Engineer: The target is a Rho termination factor N-terminal domain-containing protein: MPVQAKHAINTGDYVYNPGDIISDLTVEEEQRLIRLGAAVVVGDDDKNNADDSLATALGVMTNADIEGYGKSIGLDFASKATKADMISDILASDADVNLELLSDEALRVMAIAEQLDVPENATREELIDILGE

The starting minibinder is: GPKILLPKDPKLELVILTQSPEGLDIIGYELNDNGRIVNKILNVFPKIKMDSPKELIKLMESYIDKDKYDYIPKEDYYDDGFQVIFKIRKKQ

How does it sit?

Analyst: Its third strand pairs with the target's backbone at Ala8 and Asn10. Binder Glu22 and Asp25 form salt bridges with target Arg32, while binder Leu12, Leu14 and Ile37 rest along the target's Ala84 to Ala92 stretch. All structures and binding effects here are computed, with nothing measured.

Engineer: The first round puts glutamine in place of the binder's Ile37, isoleucine in place of Leu42 and threonine in place of Val44. What happens?

Analyst: It ranks far higher and becomes the incumbent, the base for further replacements. The pose shifts: loop residue 37 leaves target Asp51, Asp52 and Leu91 to hydrogen-bond with the target's Ile112 backbone. Strand pairing survives, and Thr44 adds a hydrogen bond to target Arg32. Both polar replacements may help, though neither is tested alone.

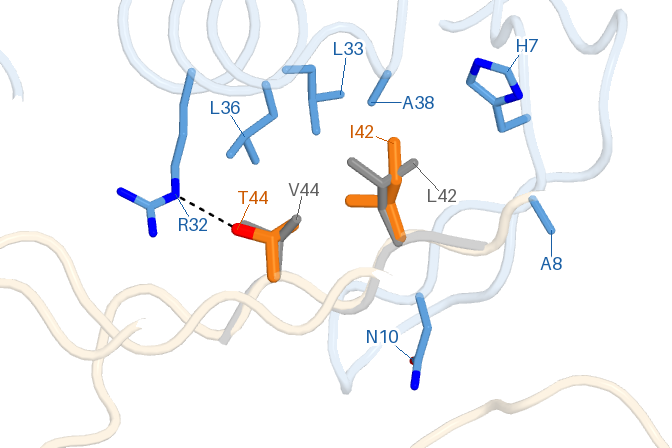
Isoleucine in place of Leu42 and threonine in place of Val44 near target Asn10 and Arg32, with old side chains gray (overlaid on the new pose), new ones orange and target residues blue. Dashes in these pictures mark polar contacts in a single prediction; a bond that most other predictions lack is treated as absent in the text.

Engineer: Phenylalanine in place of Leu5, isoleucine in place of Leu14, glutamate in place of Tyr29?

Analyst: That is expected to be a much weaker binder. The pose moves, and binder positions 16, 29 and 31 lose their packing around target Val60, Val109 and Ile112. Glutamate probably suits this nonpolar patch poorly.

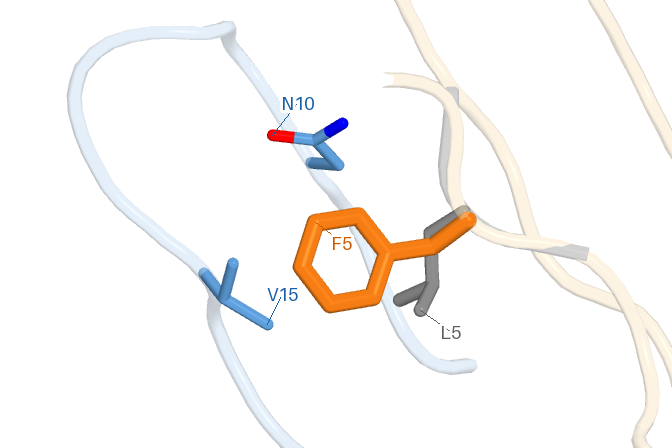
Phenylalanine in place of Leu5, overlaid in the new pose, by target Asn10 and Val15.

Engineer: Leucine in place of Glu13, phenylalanine in place of Leu14, glutamate in place of Tyr77?

Analyst: This outperforms the incumbent in silico and replaces it. On the first strand, Phe14 covers target Val109 and Ile112, which leucine only grazes. The larger ring is the likeliest contributor, since neither companion has a lasting target contact.

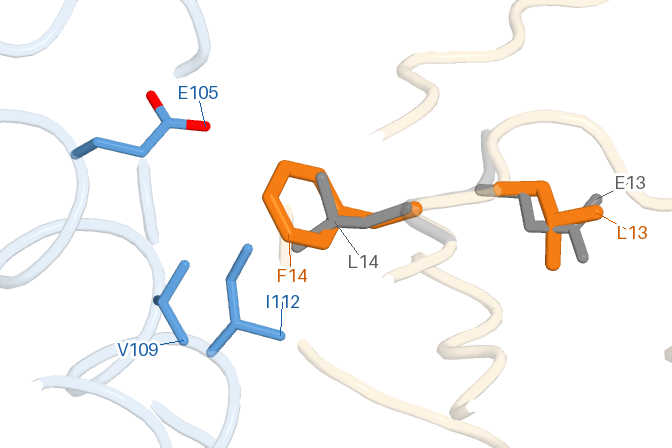
Phenylalanine in place of Leu14 and leucine in place of Glu13, with target Val109 and Ile112.

Engineer: Valine in place of Phe14, lysine in place of Arg36, isoleucine in place of Gln37?

Analyst: Together they are predicted to be very damaging. Valine loses the ring's packing, lysine drops the salt bridge to target Asp117, and isoleucine cannot supply glutamine's side-chain hydrogen bond.

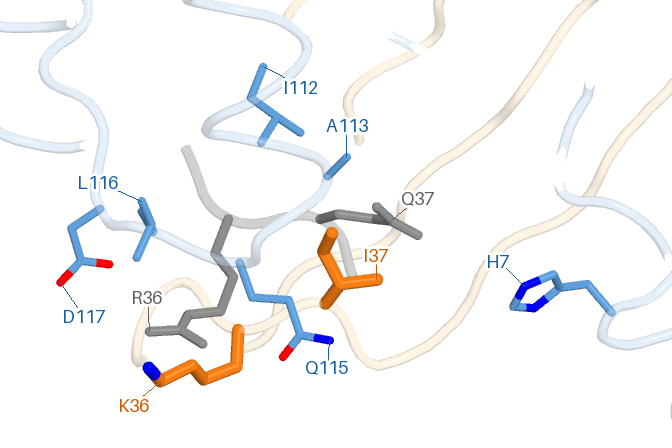
Isoleucine in place of Gln37 and lysine in place of Arg36, with target Ile112, Gln115 and Asp117.

Engineer: Valine in place of Ile16, histidine in place of Gly23, asparagine in place of Leu31?

Analyst: The variant ranks lower. His23 gains a hydrogen bond to target Arg32, but the pose changes and binder positions 14 and 31 loosen from target Ile112, perhaps outweighing that gain.

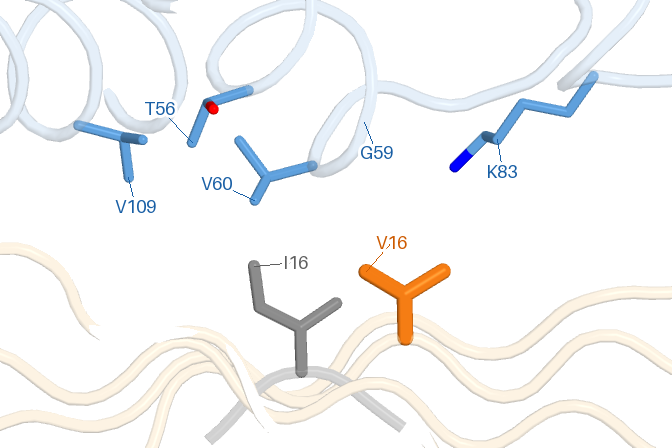
Valine in place of Ile16, with target Val60 and Val109.

Engineer: Glutamate in place of Gln37, leucine in place of Phe45, asparagine in place of Tyr78?

Analyst: These are predicted to destabilize the complex. Glutamate, lacking an amide donor, loses the hydrogen bond to target Ile112, and Leu45 only skims target Thr11 and Gly12. Asn78's new bond to target Thr62 apparently cannot compensate.

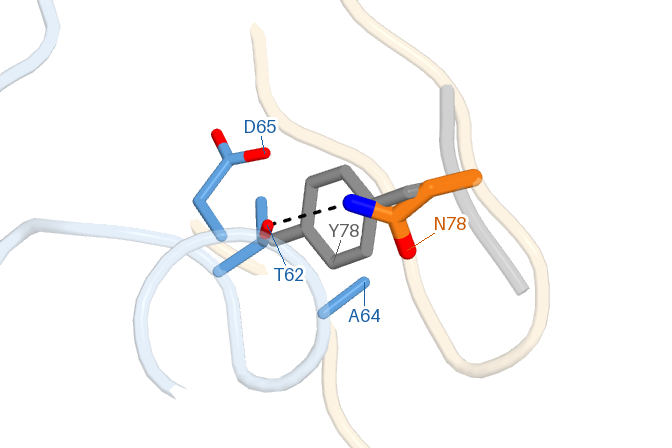
Asparagine in place of Tyr78, overlaid in the new pose, by target Thr62 and Ala64.

Engineer: Tyrosine in place of Lys3, alanine in place of Leu31, glutamate in place of Lys40?

Analyst: It ranks far lower. The original residues touch target Asn10, Ile112 and His7, respectively, but the variant cannot be placed reliably, so the cause stays open.

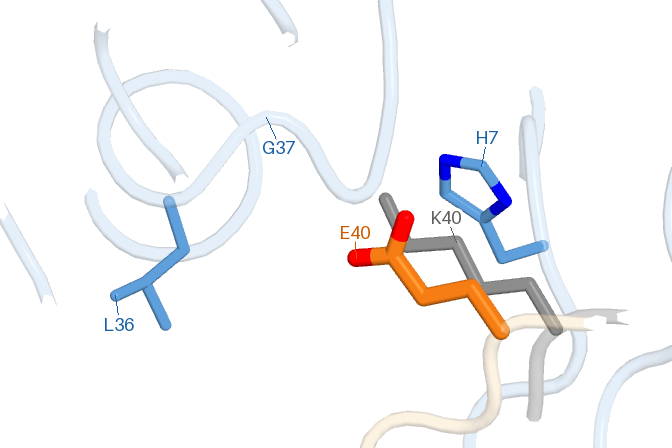
Glutamate in place of Lys40, with target His7 and Leu36.

Engineer: Lysine in place of Arg36, tyrosine in place of Lys40, asparagine in place of Asp80?

Analyst: A much weaker binder is expected, again with uncertain placement. Losing Arg36's hold on target Asp117 may matter, but Lys40 and Asp80 also touch the target in the incumbent.

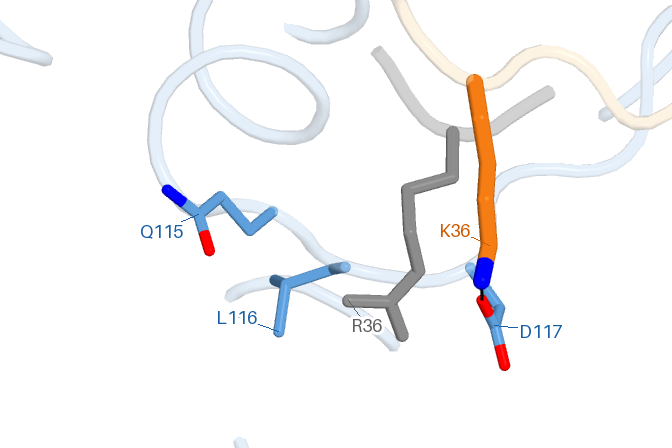
Lysine in place of Arg36, with target Gln115, Leu116 and Asp117.

Engineer: Arginine in place of Lys3, histidine in place of Leu5, alanine in place of Ile16?

Analyst: This underperforms badly in silico. Positions 3 and 5 keep their contacts, whereas Ala16 falls short of target Val60 and binder Phe14 and Tyr29 leave target Ile112. That suggests position 16's bulk supports the patch.

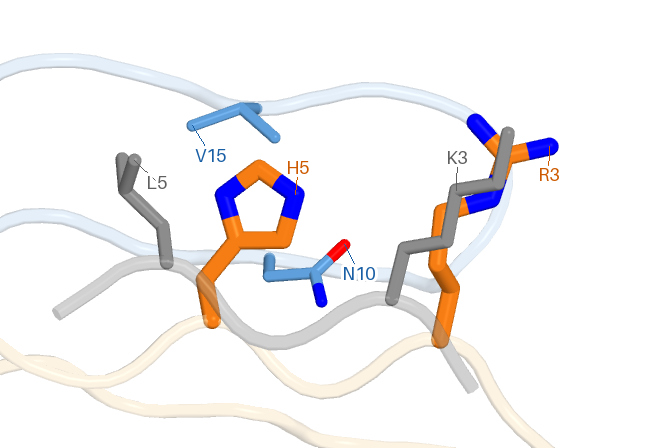
Histidine in place of Leu5 and arginine in place of Lys3, with target Asn10 and Val15.

Engineer: Phenylalanine in place of Ile27, valine in place of Gly28, glutamate in place of Asp33?

Analyst: The set is predicted to be advantageous and is carried forward. From the second strand, Phe27 newly reaches target Leu36, and binder Pro46 settles against target Arg32. Val28 and Glu33 have no persistent target contact, though valine may steady the strand.

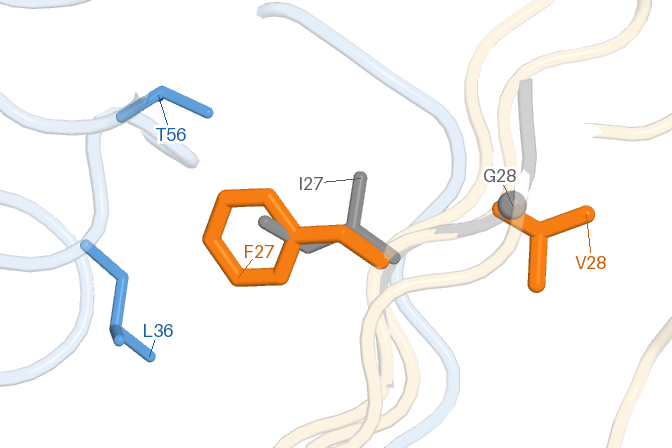
Phenylalanine in place of Ile27 and valine in place of Gly28, with target Leu36 and Thr56.

Engineer: Valine in place of Phe27, lysine in place of Tyr78, glycine in place of Arg89?

Analyst: That ranks lower. Val27 misses target Leu36, Lys78 brings positive charge beside target Lys83, and Gly89 forfeits a salt bridge to target Glu120. Each could contribute.

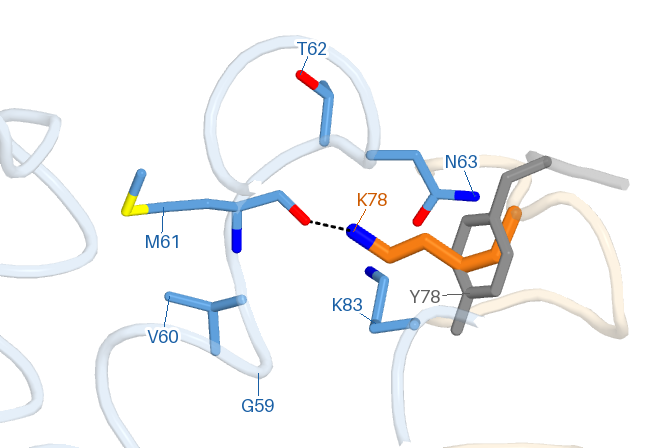
Lysine in place of Tyr78, with target Met61 and Lys83.

Engineer: Glutamate in place of Phe14, tyrosine in place of Arg36, asparagine in place of Asp76?

Analyst: They are predicted to destabilize the complex greatly. Glu14 pairs with target Arg108 but abandons target Val109 and approaches the target's acidic Glu105. Tyr36 hydrogen-bonds to target Asp117, probably a poor substitute for a salt bridge.

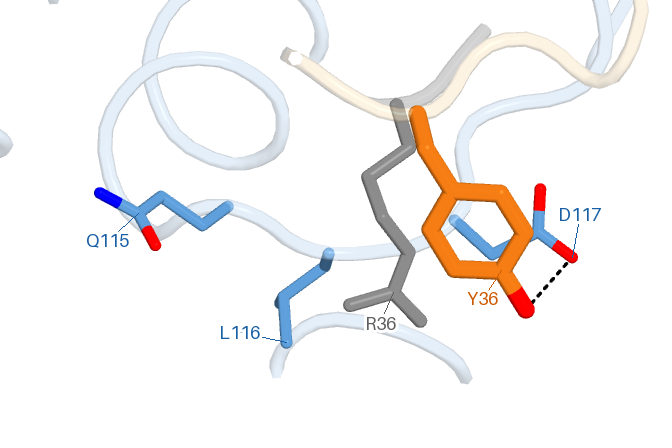
Tyrosine in place of Arg36, with target Gln115, Leu116 and Asp117.

Engineer: Proline in place of Asp25, threonine in place of Asp80, valine in place of Arg89?

Analyst: This round is predicted to be severely damaging. No dependable pose emerges, but the charged partners of target Arg32 and Glu120 are gone, and proline may distort the binder's second strand.

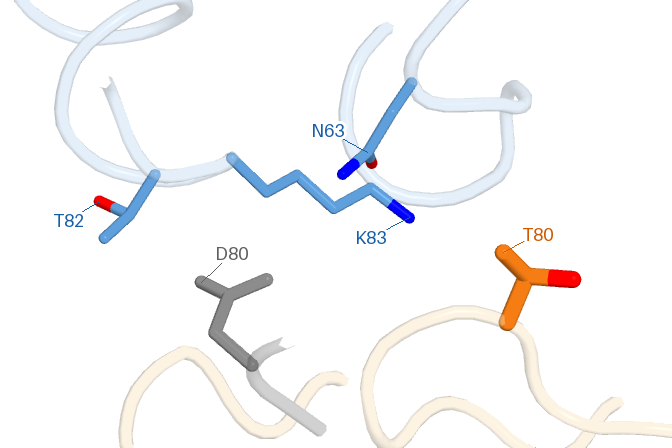
Threonine in place of Asp80, laid onto the earlier pose, by target Thr82 and Lys83.

Engineer: Glutamate in place of Lys3, arginine in place of Glu22, phenylalanine in place of Tyr78?

Analyst: These are predicted to be tolerated, ranking about level, so the incumbent stays. Position 3 bonds through its backbone, and Phe78 still lies against target Lys83. Arg22 replaces a salt bridge to target Arg35 with like charge, suggesting that bridge is dispensable.

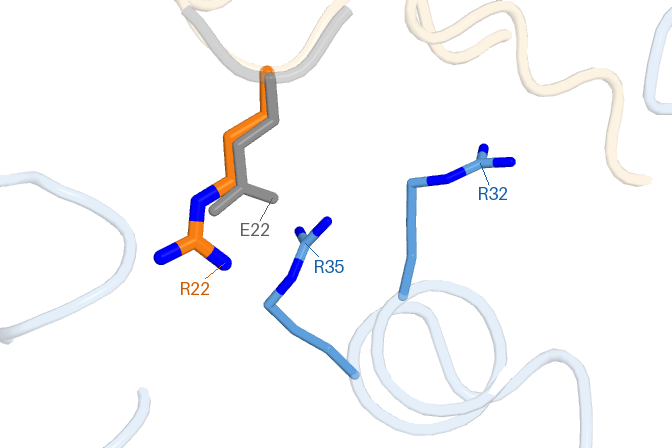
Arginine in place of Glu22, with target Arg32 and Arg35.

Engineer: Isoleucine in place of Gly35, phenylalanine in place of Ile41, isoleucine in place of Asp76?

Analyst: The result ranks far lower. Both isoleucines gain packing, but binder Asn34 loses its backbone bond to target Val118, and Phe41 scarcely meets target Ala8. The loop may need glycine's flexibility.

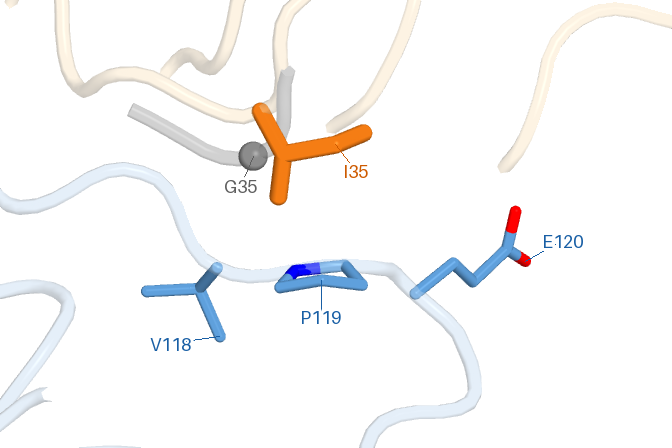
Isoleucine in place of Gly35, with target Val118, Pro119 and Glu120.

Engineer: Methionine in place of Leu31, serine in place of Asn34, glycine in place of Tyr78?

Analyst: In silico, it underperforms by a wide margin. Met31 still touches target Ile112, so the likelier costs are the binder loop's reduced packing against target Asp117 and the missing ring beside target Lys83.

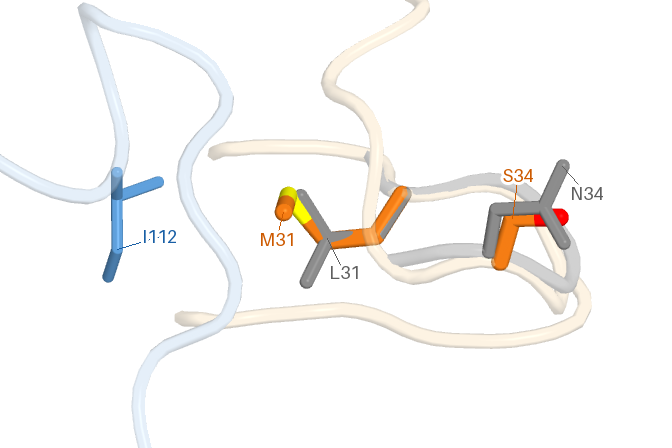
Serine in place of Asn34 and methionine in place of Leu31, overlaid in the new pose, with target Ile112.

Engineer: Lysine in place of Phe14, threonine in place of Asn34, asparagine in place of Tyr78?

Analyst: This is expected to be a far weaker binder. All three positions disengage as the pose shifts. Lysine plausibly fits poorly against the target's nonpolar Val109 and Ile112.

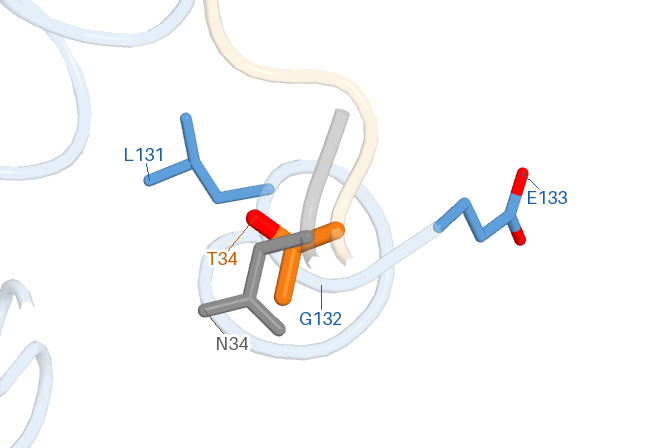
Threonine in place of Asn34, overlaid in the new pose, with target Leu131 to Glu133.

Engineer: Leucine in place of Ile42, arginine in place of Asp76, phenylalanine in place of Tyr78?

Analyst: It ranks lower. Leu42 keeps the strand pairing but trades target His7 and Ala38 for Leu36. Arg76 bonds to the target's Val60 backbone, while binder Phe78 and Asp80 lose contacts with target Lys83. Phe78 appears earlier in a tolerated set, so suspicion falls on the other replacements.

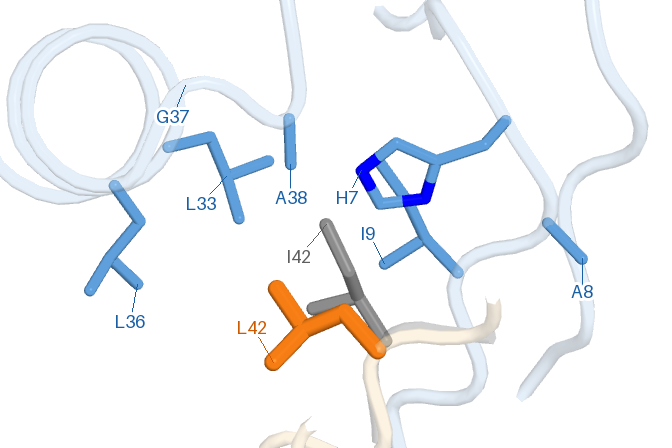
Leucine in place of Ile42, with target His7, Leu36 and Ala38.

Engineer: Which design leads overall?

Analyst: The one combining rounds one, three and ten, expected to be a much stronger binder than the start: GPKILLPKDPKLLFVILTQSPEGLDIFVYELNENGRQVNKIINTFPKIKMDSPKELIKLMESYIDKDKYDYIPKEDEYDDGFQVIFKIRKKQ

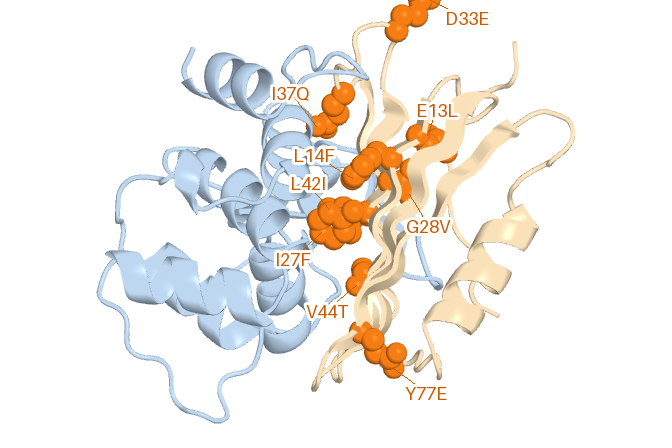
The final complex, with the target pale blue, the binder pale orange and side chains that differ from the start as orange spheres.

Engineer: What does this target want from a binder?

Analyst: Replacements come in groups, so individual roles are inferred. The predictions favor a strand paired with target Ala8 and Asn10, carrying branched Ile42 and a Thr44 that hydrogen-bonds to target Arg32. They favor bulky, largely nonpolar side chains at binder positions 14, 16, 29 and 31 over target Val60, Val109 and Ile112, and rings at 27 and 78 against target Leu36 and Lys83.

In the binder's loop, they favor Asn34, flexible Gly35, Arg36 and Gln37, which together engage the target's backbone and its Asp117. Binder Asp25 and Arg89 complement target Arg32 and Glu120. They disfavor shrinking or charging the nonpolar patch, crowding that loop and removing its hydrogen-bond donors, even when new contacts appear elsewhere.